Q: Which surface of the target does this antibody Fv cover?

A: It covers a patch of helices and adjoining loops, rich in charged side chains, on the TIR domain of TcpA, an NAD(+) hydrolase from a Theionarchaea archaeon. All structures and binding outcomes here are computed rather than measured.

Q: These are the sequences, numbered sequentially along each chain rather than by an antibody scheme.

Target: FEYDVFICHAHEDKEFFVRELAEKLHSKGLRVWYDEFTLSLGDNLRRSIENGLAKSRYGIVVLSKRFFEKEWPQKELDGLVAKEVEGKKVILPVWHGITREEVQSFSSILANRLAASSEKGIDYVVNEILRVL

Starting design: VH: QVQLVQSGAEVKKPGSSVKVSCKASGGTYDYYYISWVRQAPGQGLEYLGYIASDSGATNYNEKFKGRVTITADKSTSTAYMELSSLRSEDTAVYYCARYDPGRNRYEPPKMVWGQGTMVTVSS VL: DVVMTQSPLSLPVTLGQPASISCRSSQSLETIRGELRLNWFQQRPGQSPRRLIYKASIRDSGVPDRFSGSGSGTDFTLKISRVEAEDVGVYYCMQSLQDPRTFGQGTKLEIK

Backbone model:
Amino acid sequence: FEYDVFICHAHEDKEFFVRELAEKLHSKGLRVWYDEFTLSLGDNLRRSIENGLAKSRYGIVVLSKRFFEKEWPQKELDGLVAKEVEGKKVILPVWHGITREEVQSFSSILANRLAASSEKGIDYVVNEILRVL
Amino acid sequence: QVQLVQSGAEVKKPGSSVKVSCKASGGTYDYYYISWVRQAPGQGLEYLGYIASDSGATNYNEKFKGRVTITADKSTSTAYMELSSLRSEDTAVYYCARYDPGRNRYEPPKMVWGQGTMVTVSS
Amino acid sequence: DVVMTQSPLSLPVTLGQPASISCRSSQSLETIRGELRLNWFQQRPGQSPRRLIYKASIRDSGVPDRFSGSGSGTDFTLKISRVEAEDVGVYYCMQSLQDPRTFGQGTKLEIK
């Protein structure tokens, strides 16, 4: 694979969270792809995930209030946790500025998936991601 | 156009706390970041931290961690910075600055600053 | 923390002449995708700072085209092609690659 991870994220989260996450993962030796995965209203989530996984071992999805406000089809949201390649989960959810109750309101399947939360700080999120890789 | 109006100047004694407000008006987007920056008399700019407007997520400069608290009240479009255990070296003008990422990746990001709030710490 | 170093700290300039301010960072400000996370601010006497340049070279809205930014890696320059009286003030560079965001010491531009 050309990349170790891609980071799928809402446009609004890029400057203050996602860019720092990407730079910290890169400083740990990962090949990170994220600029082409900035999502706005009207973008295609399924296609973005498929394009990322075509060249990346794993995909990180930053789940925030703004991510869910892009009005994704329910099947695409629920399908994120089901993505497997050779029996391994390839989508790594990260909760950013959002509670379990808020995630539950959009997808109970996502709310039940183990995820790293930025509430504990960005270094915690980085360490949790590194443990999976 | 977004404008930021900060609360008035304050004179404080060492060991006390100060809470500075930063009220936004005129903006139409409800997702933005408020950063706080200070400037001691005759000196440069120093970053304190930020808050994301909709989530309340914060990030603090480690130099001030434990003394600085940044909060926001979405219903009033007002952000707050509280600095505790004040010392004479905390005498500075405190600025808020708003970063607006825009509606999508094609809209240029915008940045505006408040007028500043002088905080004087003296016995 | 990323240390930002400006030079000169004081810059007397004759009206209508060019001015150049240097900023150096203790580490590269280039993102993994090649963006330069360096910003320039102007603070006129008695006023709040105003962003002039972001991403090293992009002028903010309403900034005159006599202001330009350039640089790569750790070395950055703000240029004013012809200094006007309204340009008097202190200029700061700031990196926005890593938190905490950090500023240079400032360069005071004066008309001589």

What does heavy-chain Y50D do?

A: Heavy-chain Tyr50 rests against target Phe16 and hydrogen-bonds to its backbone. The replacement is predicted to be harmful, leaving the starting design as the incumbent, the best so far. No reliable pose emerges, but aspartate is probably too short to do either job.

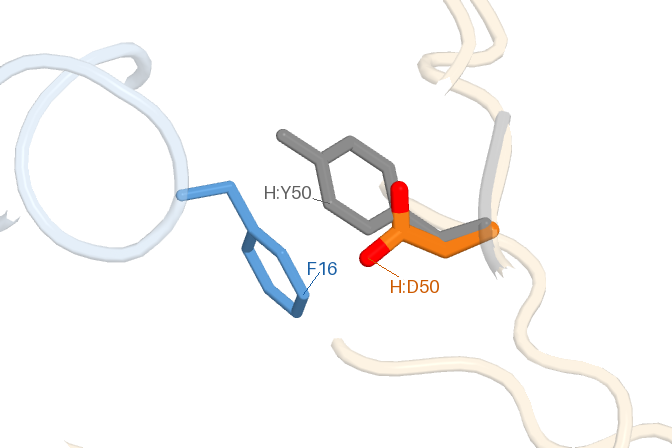
Heavy-chain Y50D is overlaid on the incumbent's pose beside target Phe16, with the old side chain gray, the new one orange and the target blue. Dashes in these pictures mark polar contacts in a single prediction; the text follows the consensus of the predictions, so the two can differ.

Q: What about heavy-chain Y31R, P101L and R105Y together?

A: Heavy-chain Tyr31 touches target Glu12 and Arg66. Heavy-chain Pro101 also touches Glu12, and its backbone hydrogen-bonds to target His11. Heavy-chain Arg105 bonds to the target's Thr38 backbone and forms a salt bridge with its Asp43. The combination is predicted to be damaging. Its placement is uncertain, and no single replacement can be blamed.

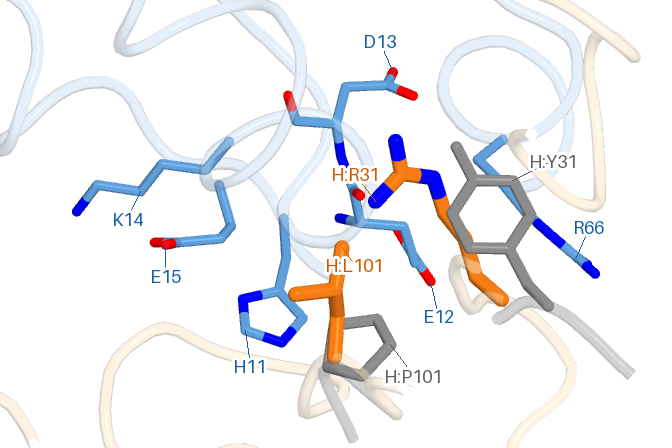
Heavy-chain Y31R and P101L are overlaid on the incumbent's pose near target His11, Glu12 and Arg66.

Q: And light-chain T31N?

A: Light-chain Thr31 lies against target Arg19. Asparagine is predicted to be harmful. Threonine's compact, branched shape may fit better, though there is no dependable pose to show it.

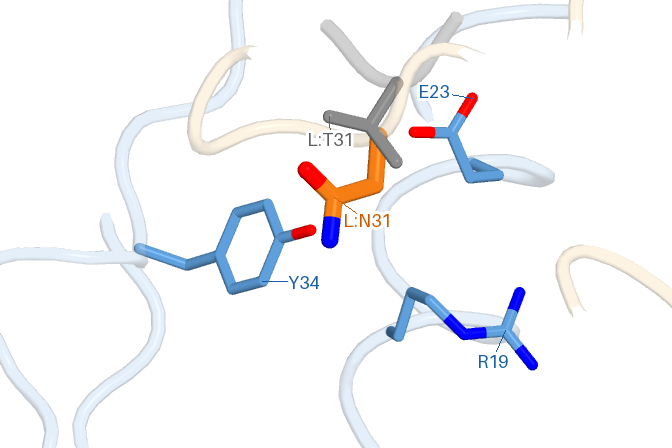
Light-chain T31N is superimposed on the incumbent near target Arg19, Glu23 and Tyr34.

Q: How does heavy-chain R105T fare?

A: This changes only the arginine that reaches target Thr38 and Asp43, and it is predicted to be damaging. The new contacts are unresolved, but a short, neutral side chain presumably lacks the reach and charge needed.

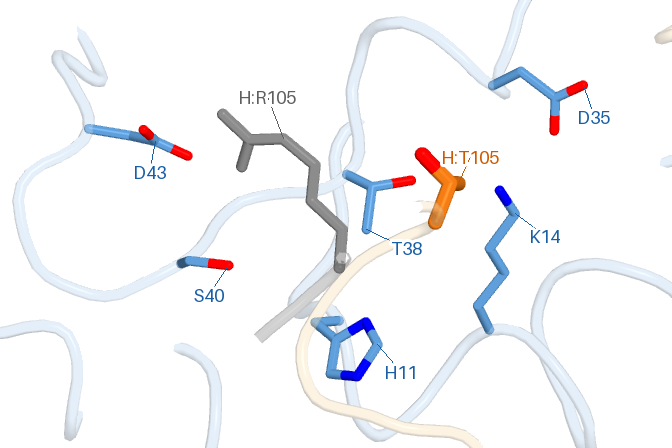
Heavy-chain R105T is overlaid on the incumbent's pose near target Thr38, Ser40 and Asp43.

Q: What happens with light-chain R33W?

A: Light-chain Arg33 meets three target residues, hydrogen-bonding to Tyr3, touching Asp35 and pairing with Glu36. Tryptophan is predicted to be harmful. The complex cannot be modelled confidently; a rigid, bulky ring may suit this polar spot poorly.

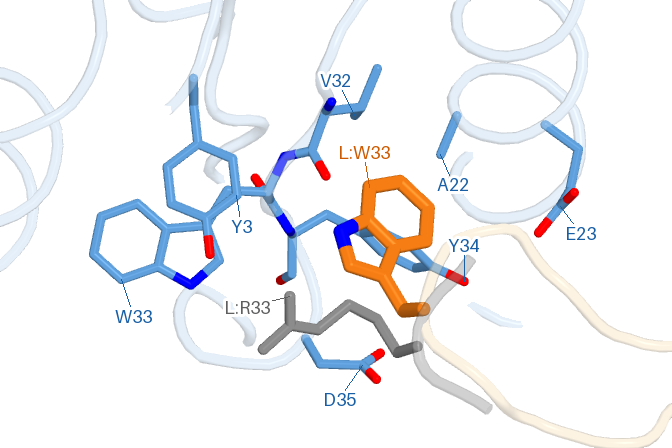
Light-chain R33W is superimposed on the incumbent near target Tyr3, Tyr34 and Asp35.

Q: And light-chain R33D?

A: It replaces the same arginine beside target Tyr3, Asp35 and Glu36. This design is predicted to be highly advantageous and becomes the incumbent. The aspartate forms a salt bridge with target Lys14 and lies against Tyr34 and Asp35. Pairing with the lysine apparently outweighs both the lost contacts and the like charge of Asp35.

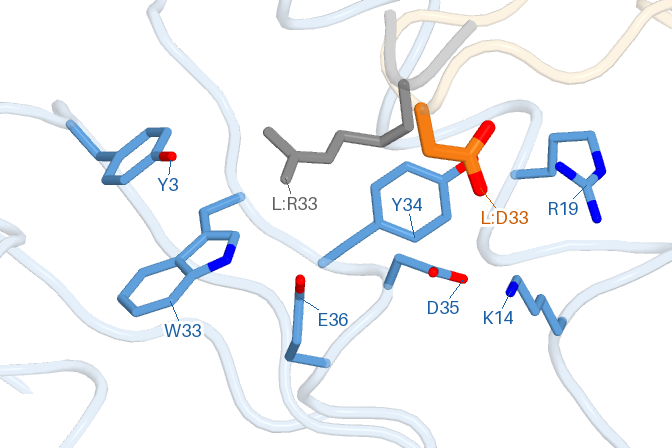
Light-chain R33D is shown with target Lys14, Tyr34, Asp35 and Glu36.

Q: What about heavy-chain S35W and N104Y with light-chain D99K?

A: Heavy-chain Ser35 grazes target Phe16, heavy-chain Asn104 bonds through its backbone to target His11, and light-chain Asp99 sits near the like-charged target Glu20. The set is predicted to be tolerated, with about the same result, so the incumbent stays. The tryptophan meets Phe16 and the lysine pairs with Glu20, but the tyrosine makes little contact. Gains and losses may cancel.

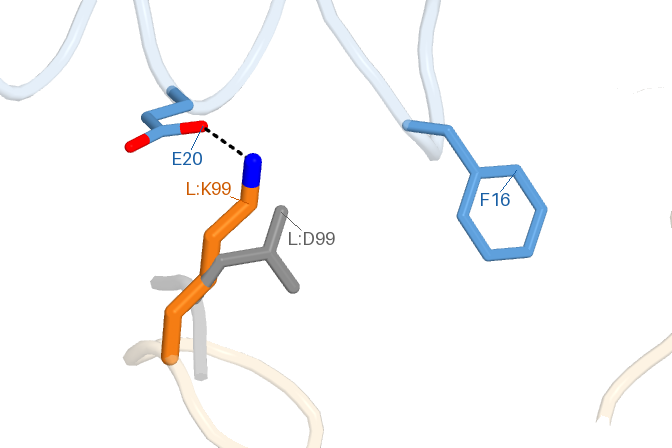
Light-chain D99K is shown with target Phe16 and Glu20.

Q: What does heavy-chain Y31I do?

A: In the incumbent, heavy-chain Tyr31 leans on target Arg66. Isoleucine is predicted to be helpful and is carried forward. It touches both target Glu12 and Arg66, while heavy-chain Tyr33 gains packing and a hydrogen bond with Arg66. The smaller side chain may let this loop settle more snugly.

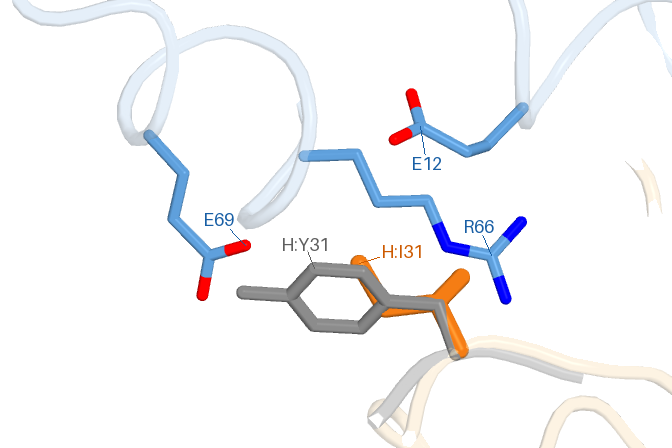
Heavy-chain Y31I appears beside target Glu12, Arg66 and Glu69.

Q: And light-chain Q98Y?

A: Light-chain Gln98 only brushes target Glu20. The replacement is predicted to be damaging. The tyrosine does rest against Glu20, while heavy-chain Asp54 ends up near the like-charged target Glu69. That repulsion might contribute, but the contacts offer no clear explanation.

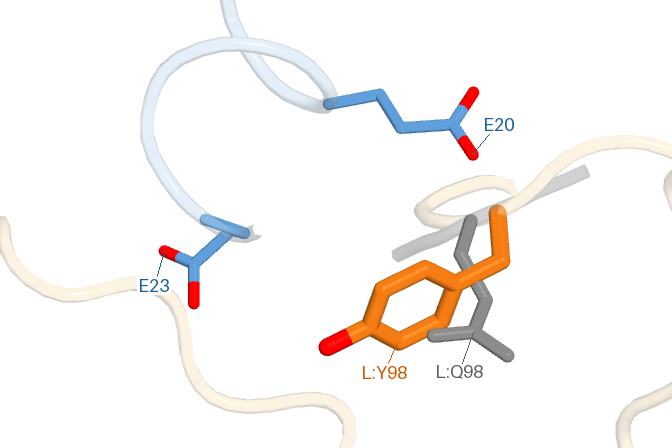
Light-chain Q98Y is shown with target Glu20 and Glu23.

Q: How does light-chain R101F fare?

A: Light-chain Arg101 holds target Glu15 by a salt bridge and a hydrogen bond to its backbone, and touches target Phe16. Phenylalanine is predicted to be severely harmful. It contacts target Phe16 and Arg19 but makes neither polar link, and heavy-chain Tyr50 loses its bond to the Phe16 backbone. Packing seems a poor substitute for this polar network.

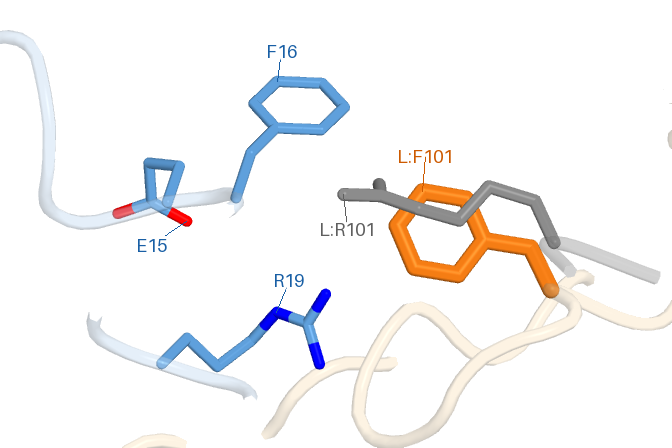
Light-chain R101F appears among target Glu15, Phe16 and Arg19.

Q: What about heavy-chain R105F with light-chain R37D?

A: Heavy-chain Arg105 now engages target His11, Thr38, Ser40 and Asp43. Light-chain Arg37 pairs with target Glu15 and lies against the like-charged target Arg19. The pair is predicted to be very damaging. The aspartate forms a salt bridge with Arg19, but the phenylalanine hardly reaches the target, and light-chain Arg101 loses its bridge to Glu15. Losing the heavy-chain arginine's polar contacts is a plausible cause, although this design does not isolate it.

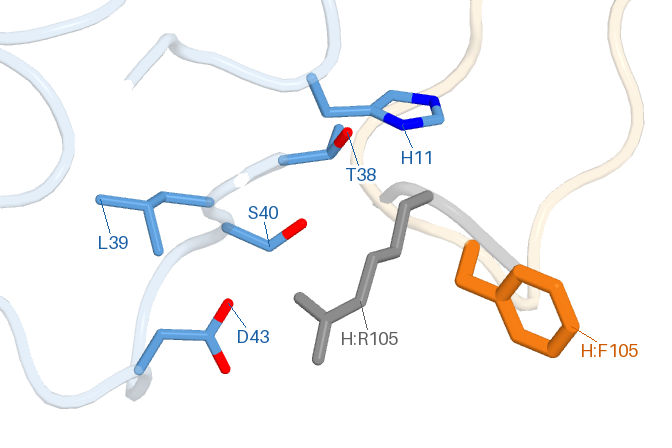
Heavy-chain R105F is shown with target His11, Thr38, Ser40 and Asp43.

Q: And heavy-chain I31F with light-chain R37I?

A: Heavy-chain Ile31 touches target Glu12 and Arg66, and light-chain Arg37 still sits by target Glu15 and Arg19. This design is predicted to be advantageous and takes over as incumbent. The phenylalanine keeps both contacts, while the new isoleucine meets Arg19 without a like charge. Relief of that repulsion may outweigh the loss of two light-chain salt bridges to Glu15, but neither replacement can be credited alone.

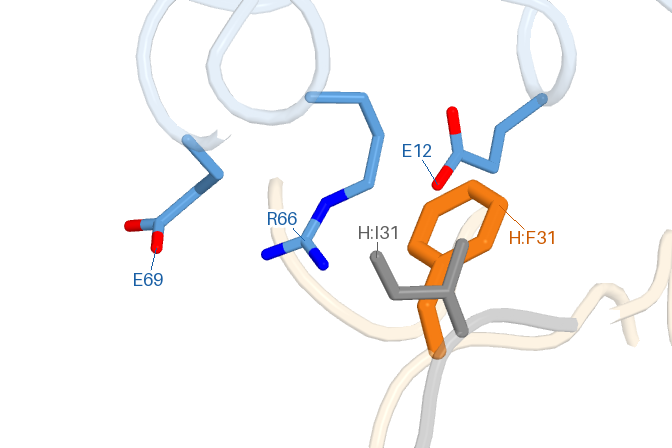
Heavy-chain I31F appears beside target Glu12, Arg66 and Glu69.

Q: What comes of heavy-chain S55Y with light-chain K55D?

A: Heavy-chain Ser55 touches target Lys65 and Gly97, and light-chain Lys55 is near the like-charged target Arg19. The change is predicted to be harmless but brings no clear gain, so it is not kept. The tyrosine spreads across the target, hydrogen-bonding to Asp13, Ser64 and the Arg66 backbone, while the aspartate has no consistent partner. Losses elsewhere, including the bond from light-chain Arg101 to the target's Glu15 backbone, may offset the additions.

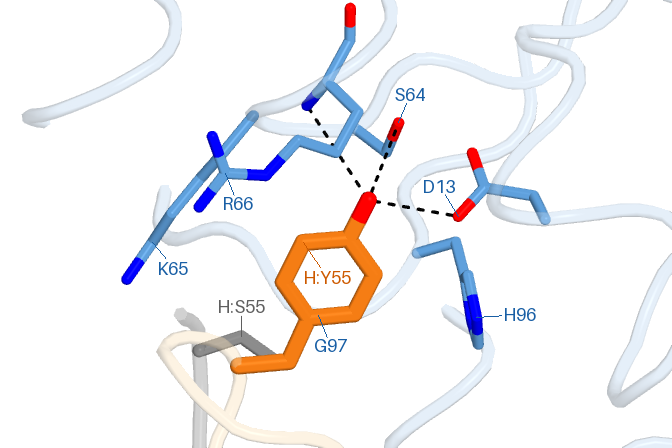
Heavy-chain S55Y is shown with target Asp13, Ser64, Lys65, Arg66 and Gly97.

Q: What does light-chain I37Y do?

A: Light-chain Ile37 rests on target Arg19. Tyrosine is predicted to be harmful. It also reaches target Glu15, but contacts shift elsewhere, and heavy-chain Arg105 loses its bond to the target's Thr38 backbone. The larger ring may disturb how the antibody sits.

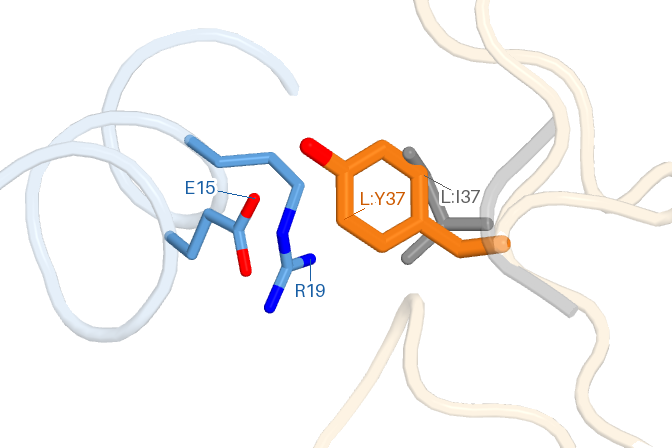
Light-chain I37Y appears beside target Glu15 and Arg19.

Q: And heavy-chain A57V and R105K with light-chain E30L?

A: Heavy-chain Ala57 skims target Gly97, light-chain Glu30 skims target Glu23, and heavy-chain Arg105 engages target Thr38, Ser40 and Asp43. The combination is predicted to be helpful and is kept. Valine and leucine remain peripheral, while lysine preserves the arginine's interactions and also touches target His11. Light-chain Asp33 regains its bridge to target Lys14 and bonds to target Tyr34. The benefit may come from a better overall fit, with each replacement's share unknown.

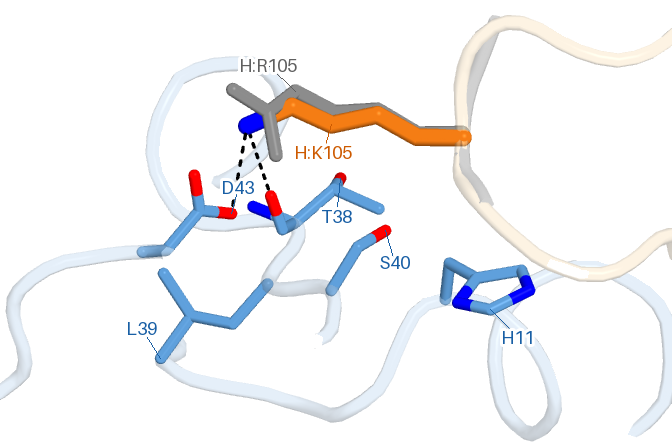
Heavy-chain R105K is shown with target His11, Thr38, Ser40 and Asp43.

Q: Which design ranks highest overall?

A: That one, with predicted binding far better than the start and a confidently modelled interface. It carries heavy-chain Y31F, A57V and R105K, and light-chain E30L, R33D and R37I.

Its sequence: VH: QVQLVQSGAEVKKPGSSVKVSCKASGGTYDFYYISWVRQAPGQGLEYLGYIASDSGVTNYNEKFKGRVTITADKSTSTAYMELSSLRSEDTAVYYCARYDPGRNKYEPPKMVWGQGTMVTVSS VL: DVVMTQSPLSLPVTLGQPASISCRSSQSLLTIDGELILNWFQQRPGQSPRRLIYKASIRDSGVPDRFSGSGSGTDFTLKISRVEAEDVGVYYCMQSLQDPRTFGQGTKLEIK

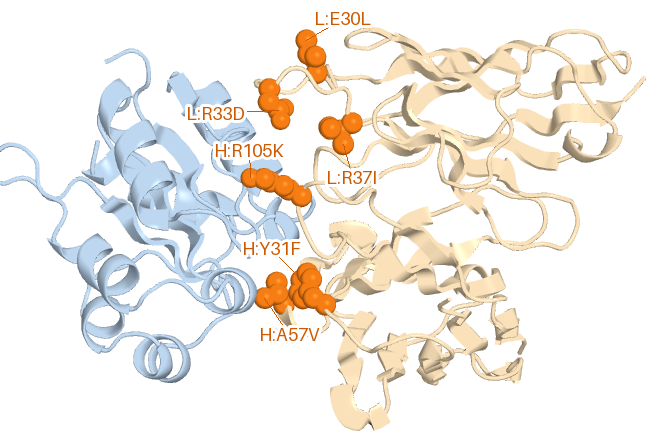
The whole final complex shows the target in pale blue and the binder in pale orange, with side chains that differ from the start as orange spheres.

Q: What does this target want from a binder?

A: The predictions favor charges matched to their local partners. They favor aspartate at light-chain 33 for target Lys14, arginine at light-chain 101 for target Glu15, and a long, positive side chain at heavy-chain 105 for target Asp43. Around these, they favor heavy-chain Tyr50 against target Phe16 and a hydrophobic isoleucine or phenylalanine at heavy-chain 31 against target Glu12 and Arg66. Beside target Arg19, they prefer compact, branched side chains: threonine over asparagine at light-chain 31, and isoleucine over tyrosine at light-chain 37.

They argue against aromatic rings at the three charged positions, and against adding bulk merely for extra contact, as with tyrosine at light-chain 98.